Scientist: The target is a bacterial polyhydroxyalkanoic acid synthase, or perhaps one domain of it: MSRIEILHPHARRPEDVRRLVADIAAKLQERYGVASTADGDDAIRLSGTGIQGRIRMQPGQVQVVAELGLLFSAMKDLVEDEIRRVLREKLG

The starting binder is a nanobody: QVQLVESGGGLVQAGGSLRLSCAASGSLAIYYKMGWYRQAPGKQRELVAAIIRGRGTKYADSVKGRFTLSRDNAKNTVYLQMNSLKPEDTAVYYCNVRLLLDYWGQGTQVTVSS

In silico complex, binder last:
């Protein structure tokens, strides 16, 4: 079991952040079958085989937490690096 | 970080064969797409062949029946077997993998002489 936790500051407007997060969730569903559900007004939960996650949209920052099952735990650094790169590309 | 190591390019006579290899970091099972693109001088980069998660293998029309894309999961390596090569196949060939973002190899030159 492995846990990733990333806090990513940004200067984007809240509505832009919501759009970007929704786009990421759609790609995860399309490519990997990861389901997303709303978690209040400011977060989404992500659930798939071997991965559970949460993206919380806070003033000026985004928090990503991921819990990795056995398959993805062996590749934790690669998954974490991918998340960090996506956040940097989308949010700056 | 995703790392790609390409090999197998070179000079070959028309009608000949080459096999390109691309070793990728991590397990091949995590990638959404893996395969090869090529770019000839003065042309846009074009898809040659790709394995796409849940959709099988896709080939450009110009290479169907001549090129075969395969993989070795134990070596985390993707192969492009190129048979019946033509001068028109001359290009730089790029390994490509995709998680959420695309990653590219450095490119390997394939030159087919008549």

Where do they meet?

Colleague: On a mostly helical surface spanning the target's Lys27 to Gly33 and parts of Phe72 to Glu89, where charged side chains mingle with nonpolar ones. All three binder CDRs touch it. Numbering is sequential along each chain, with no antibody scheme. Every structure and binding effect here is computed, not measured.

Scientist: What does the first candidate, R98E, do?

Colleague: It is predicted to bind better than the start. In CDR3, Arg98 sits close to the target's Arg31, positive against positive. Glu98 forms a salt bridge there instead, which probably outweighs the lost backbone hydrogen bond between binder Leu100 and that arginine. This becomes the working design.

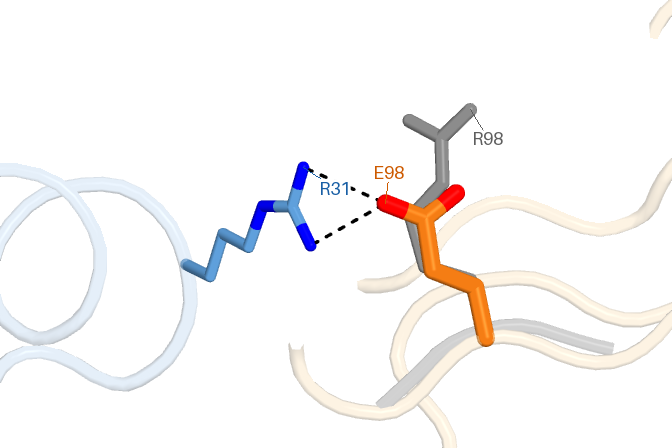
R98E beside target Arg31, with the old side chain gray, the new one orange and target residues blue. In every panel, a dashed line is a polar contact in that particular model; the text goes by what most predictions agree on, which may be fewer bonds.

Scientist: And R53H, in CDR2?

Colleague: Predicted affinity decreases sharply. Arg53 lies against the target's Tyr32, while the shorter histidine only grazes target Arg31. The binder's own Tyr32 also loses its backbone hydrogen bond to the target's Tyr32. We keep arginine.

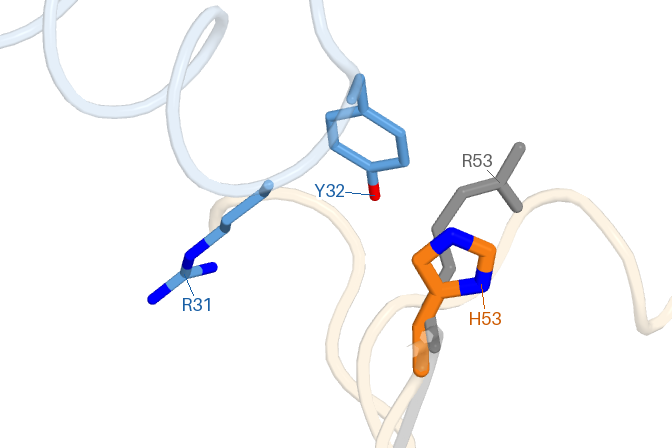
R53H with target Arg31 and Tyr32.

Scientist: What about G26T, in CDR1?

Colleague: It scores below the working design. Threonine rests on target Leu78, which glycine hardly reaches, but binder Ser27 loses contact with target Met75, and binder Leu100 with target Lys27. The local gain seems to cost packing elsewhere.

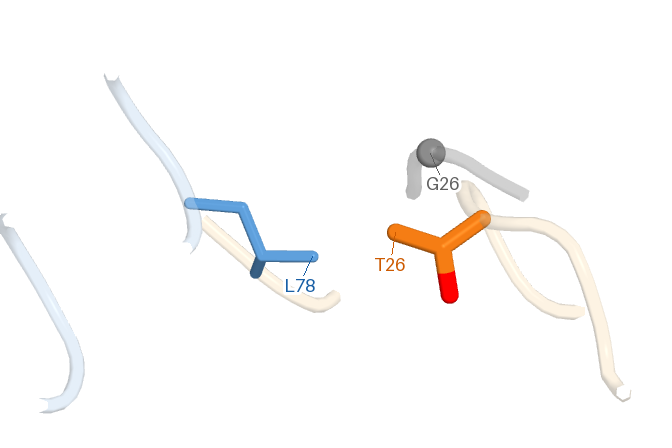
G26T next to target Leu78.

Scientist: Suppose we combine Y32I/R53K/L101W/Y103V.

Colleague: That candidate is predicted to bind far more weakly, and it has no reliable modelled position. It replaces the binder's Tyr32 and Arg53, which cover the target's Arg31 and Tyr32, along with Leu101 and Tyr103, which engage target Glu82 and Arg85. No single mutation can be blamed.

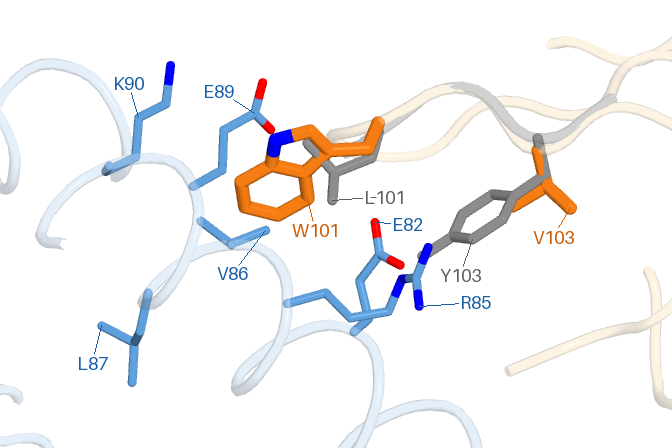
L101W and Y103V laid onto the earlier pose, with target Glu82, Arg85, Val86 and Glu89.

Scientist: How does D102E fare, in CDR3?

Colleague: The predicted effect is positive. The side chain lengthens and keeps its charge, but neither version touches the target consistently, so the contacts don't explain the gain. Glu102 joins Glu98 in the working design.

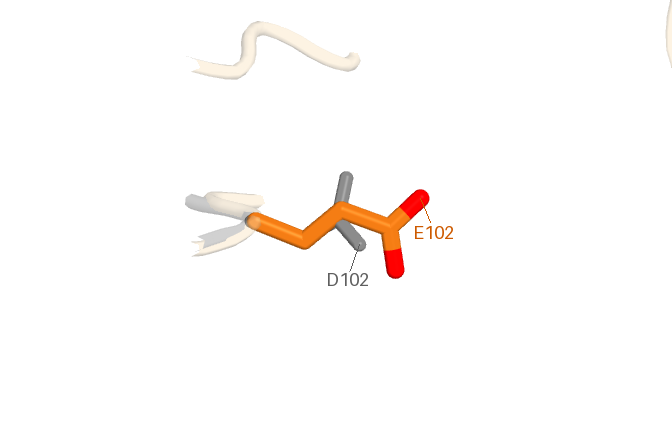
D102E, with no target residue close enough to draw.

Scientist: Back in CDR2, what happens with R53L?

Colleague: It is predicted to bind worse. Leucine still leans on target Tyr32, and binder Leu99 gains a backbone hydrogen bond to that residue, but the salt bridge from binder Arg55 to target Glu30 disappears. Nonpolar contact alone apparently cannot replace what arginine provides.

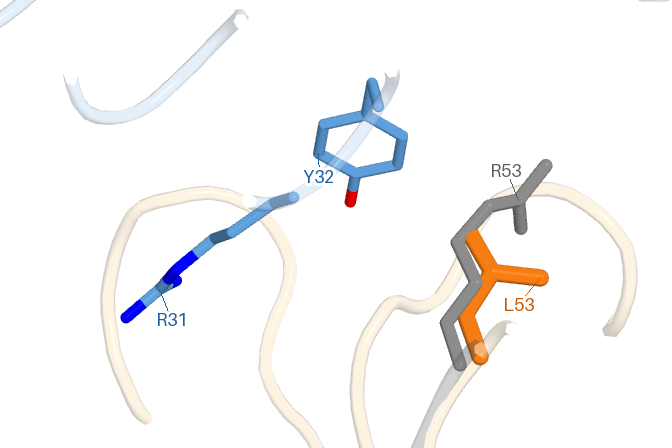
R53L with target Arg31 and Tyr32.

Scientist: And S27W, in CDR1?

Colleague: Predicted affinity is essentially unchanged. Serine touches target Met75, and tryptophan extends that to Leu71 and Ala74. Covering more nonpolar surface brings no clear return here, so serine stays.

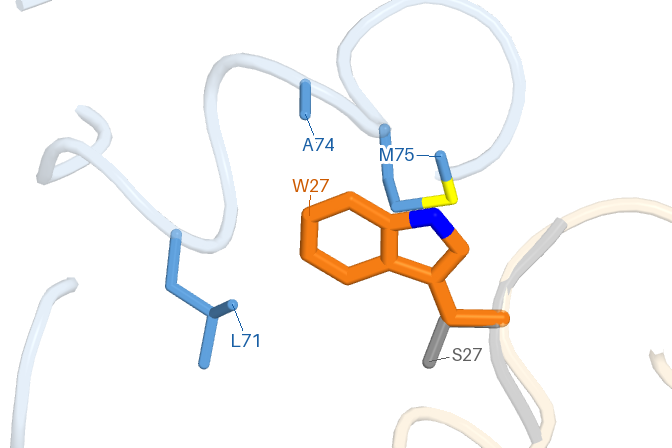
S27W with target Leu71, Ala74 and Met75.

Scientist: What does L99Y do in CDR3?

Colleague: It scores far below the working design. Tyrosine keeps leucine's backbone hydrogen bond to target Arg31 and its contact with Glu82, and also reaches Leu78. However, the binder loses the backbone bond between the two Tyr32 residues, Arg55's bridge to Glu30 and Leu100's contact with Lys27. The larger ring may push the surrounding loops out of place.

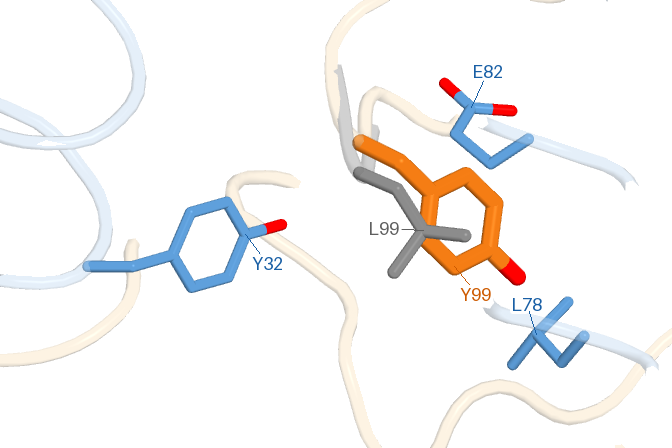
L99Y with target Tyr32, Leu78 and Glu82.

Scientist: Next door, L100E?

Colleague: The predicted effect is strongly negative, and no dependable pose emerges. Leu100 nestles among the target's Lys27, Leu28, Glu82 and Val86. Glutamate would put a charge against nonpolar side chains and near another acid, a likely poor fit.

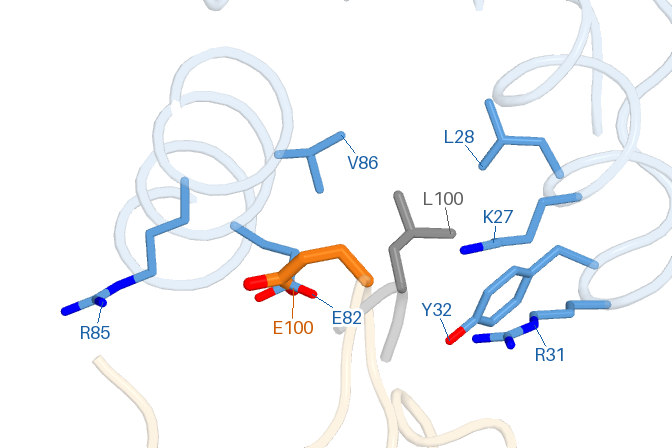
L100E laid onto the earlier pose, among target Lys27, Leu28, Glu82 and Val86.

Scientist: How about R53Y?

Colleague: It is predicted to bind much worse. The ring keeps contact with target Tyr32, but as with leucine, binder Arg55 no longer pairs with target Glu30. Histidine, leucine and tyrosine all fall short, suggesting that arginine's long, flexible, charged side chain suits this edge of the site.

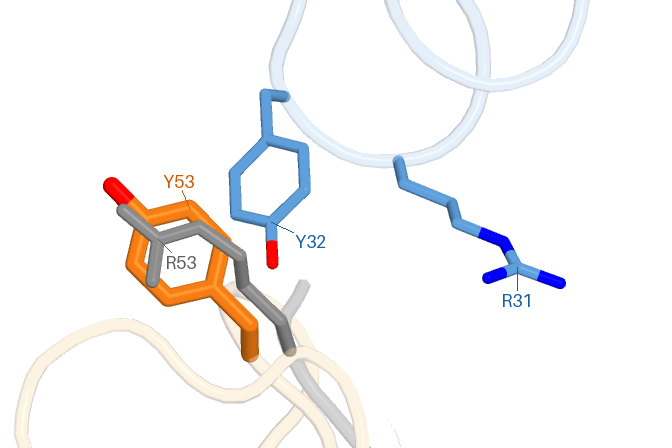
R53Y with target Arg31 and Tyr32.

Scientist: And Y103N, at the end of CDR3?

Colleague: Predicted affinity decreases. Tyrosine both lies against target Glu82 and hydrogen-bonds to it, whereas asparagine bonds to Arg85 instead. Binder Leu101 also leaves Glu82's side while picking up Glu89, and Leu99 gains contact with target Tyr32. Those additions apparently don't repay the looser hold on Glu82.

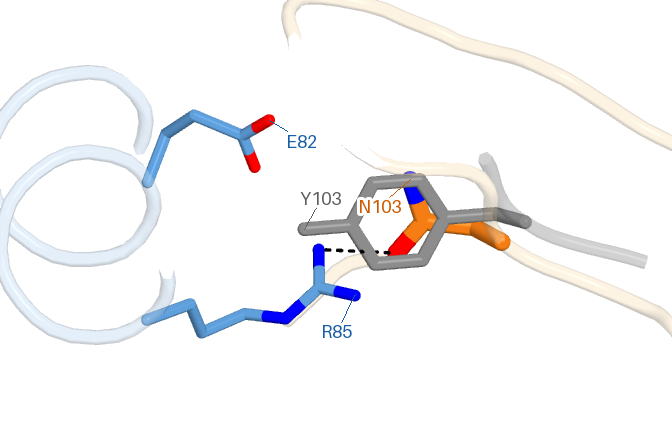
Y103N with target Glu82 and Arg85.

Scientist: What comes of G26Y?

Colleague: This candidate is predicted to bind more weakly. Glycine merely brushes target Met75 and Leu78, and tyrosine settles onto Leu78. Binder Tyr103 gains contact with target Arg85, but Leu100 loses its packing with target Lys27, as does Leu101 with Glu82.

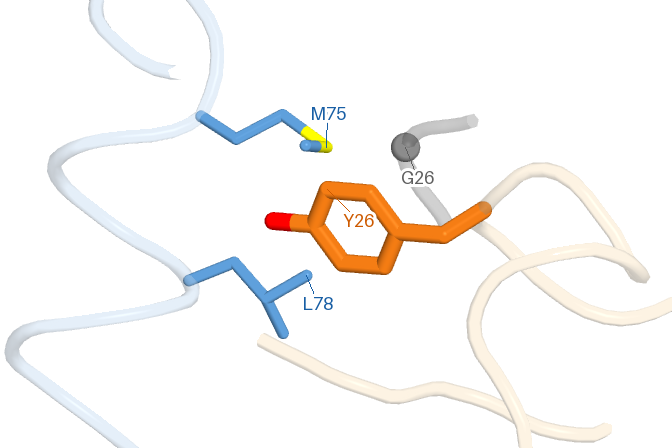
G26Y with target Met75 and Leu78.

Scientist: And G26M?

Colleague: It scores well below the working design. Methionine also reaches target Leu78, and binder Leu100 again parts from target Lys27. Those small changes don't account for so large a drop.

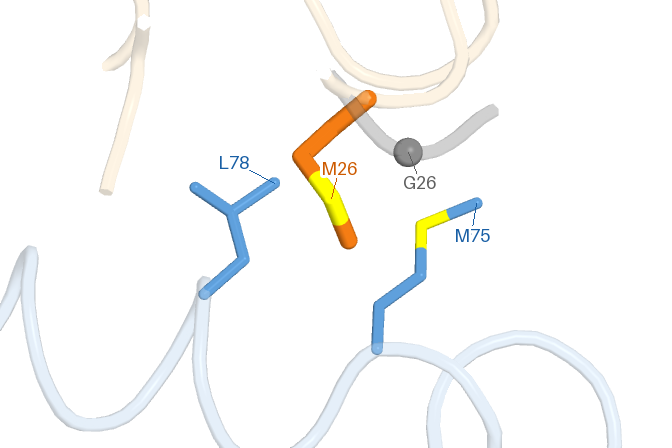
G26M with target Met75 and Leu78.

Scientist: Further along CDR1, I30L?

Colleague: It scores about level with the working design. Leucine retains the backbone hydrogen bond to target Tyr32 and the nonpolar contacts with Phe72 and Met75, giving up Leu78. Either isomer seems to suit this patch, and we keep isoleucine.

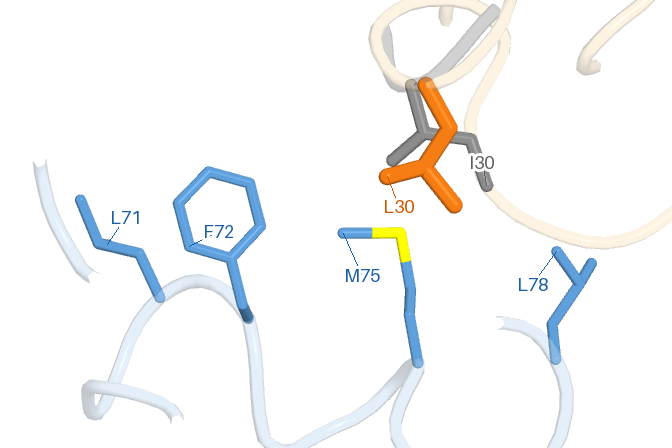
I30L with target Phe72, Met75 and Leu78.

Scientist: What about G26F?

Colleague: Predicted affinity decreases steeply. Phenylalanine finds no stable contact with the target. Some packing appears elsewhere, but the bond between the two Tyr32 residues goes, as do binder Arg55's bridge to Glu30 and Leu101's packing on Glu82. Every replacement at position 26 does worse, so the loop may need glycine's small size or backbone freedom.

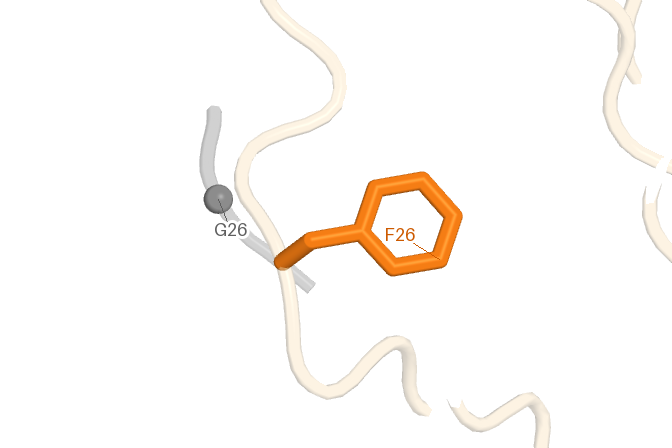
G26F with the old binder laid onto the new pose and no target residue close enough to draw.

Scientist: How does L100Q compare?

Colleague: It is predicted to bind far worse. Glutamine keeps the backbone hydrogen bond to target Glu82 and still touches Lys27 and Val86, but loses the packing on Leu28 and Glu82. Since a neutral polar residue suffers as well as glutamate, this spot probably calls for a hydrophobic side chain.

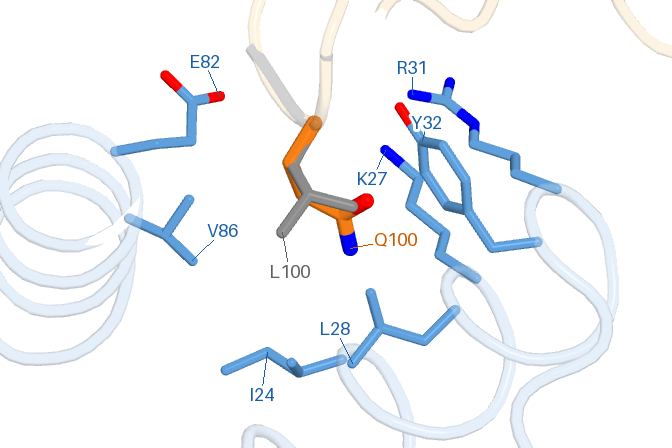
L100Q among target Lys27, Leu28, Glu82 and Val86.

Scientist: Now take Y32W/G54R/K58N/L99I together.

Colleague: The combination is predicted to bind more tightly and becomes the working design. Like the tyrosine before it, Trp32 lies on target Arg31 and makes a backbone bond to target Tyr32. Ile99 preserves leucine's contacts with target Arg31 and Glu82. In CDR2, Arg54 skims the target from Gln29 to Gly33, where glycine had no lasting contact, while position 58 stays clear. Binder Leu100 loses target Lys27, so that contact is evidently dispensable. A broader ring against arginine could help, but the gain can't be assigned to any one mutation.

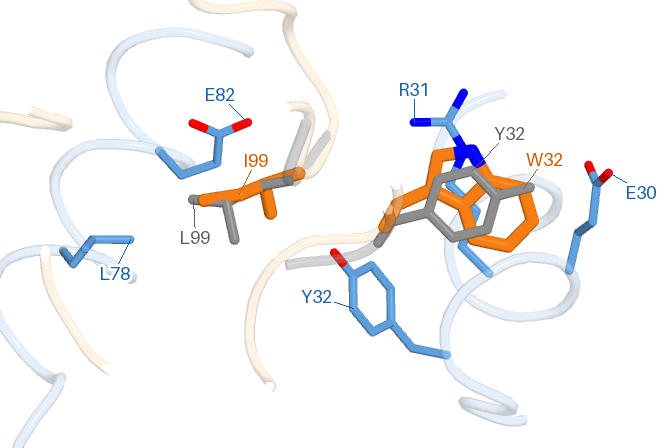
L99I and Y32W with target Glu30, Arg31, Tyr32, Leu78 and Glu82.

Scientist: From there, what does W32V do?

Colleague: It scores far below the new working design. Valine touches the target's Arg31 and Tyr32 but lacks the backbone bond to the latter. CDR3 adjusts too, with Ile99 switching its backbone bond from target Arg31 to Tyr32. This suggests that a flat aromatic face, well suited to lying against arginine, matters at binder position 32.

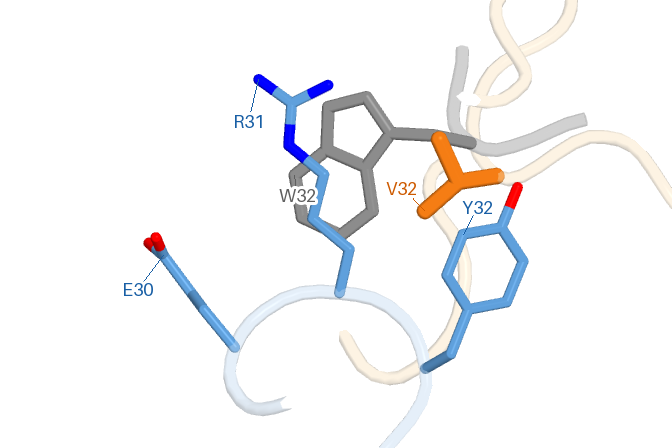
W32V with target Glu30, Arg31 and Tyr32.

Scientist: And E98Q/I99Y/L100G/L101F?

Colleague: The predicted effect is heavily negative, and the binder adopts a different pose. Gln98 and Gly100 hydrogen-bond to target Ser36, Tyr99 lies by Ala22, Asp23 and Ala26, and Phe101 meets a patch including Val21, Ile44 and Met57. These residues no longer hold target Arg31, Glu82 or Val86. Removing the acid and reshaping the nonpolar tip together seems to undo the fit.

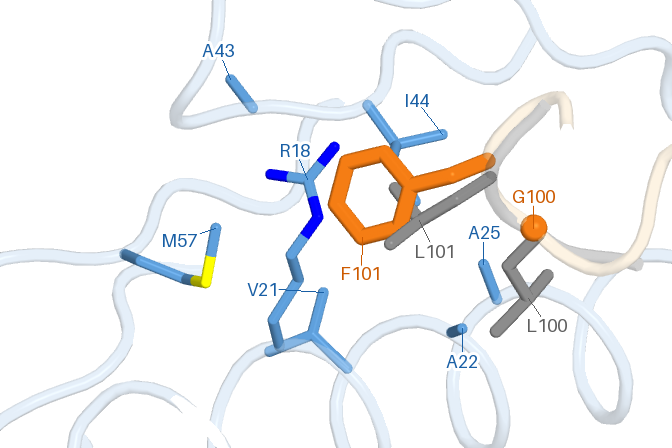
L101F and L100G with the old binder laid onto the new pose, near target Arg18, Val21, Ala22, Ile44 and Met57.

Scientist: So which design comes out best?

Colleague: The one carrying Y32W/G54R/K58N/R98E/L99I/D102E. It is predicted to bind far better than the start, with a confidently modelled interface.

Its sequence is: QVQLVESGGGLVQAGGSLRLSCAASGSLAIYWKMGWYRQAPGKQRELVAAIIRRRGTNYADSVKGRFTLSRDNAKNTVYLQMNSLKPEDTAVYYCNVEILLEYWGQGTQVTVSS

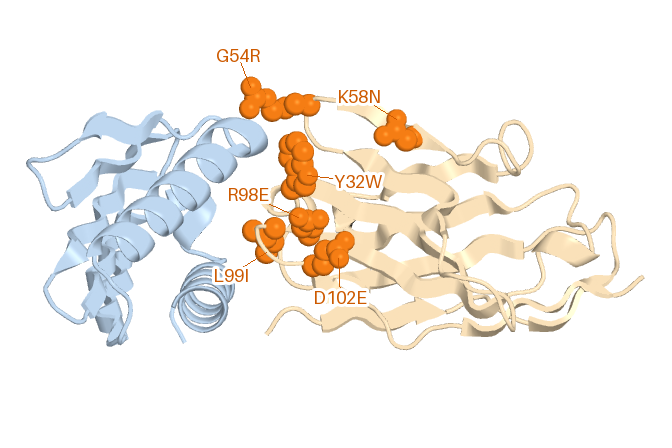
The final complex, with the target pale blue, the binder pale orange and side chains that differ from the start as orange spheres.

Scientist: What does this target want from a binder?

Colleague: Around target Arg31, the predictions favor an acid at binder position 98 and an aromatic ring at 32. They favor an aliphatic CDR3 tip, with leucine or isoleucine at 99 and Leu100 against target Leu28 and Val86. Binder Leu101 and Tyr103 complete the hold on target Glu82 and Arg85, though Leu101 is never varied alone. In CDR2 they favor Arg53 on target Tyr32, with Arg55 paired to Glu30. Isoleucine or leucine at binder position 30 covers target Phe72 and Met75, and glutamate is preferred to aspartate at 102 for no visible reason.

They weigh against a positive charge at 98, a polar residue at 100, tyrosine at 99, small side chains at 32 or 103, and replacing Gly26 or Arg53. Extra bulk toward target Met75 and Leu78 brings no predicted gain, and it often comes with the loss of contacts elsewhere.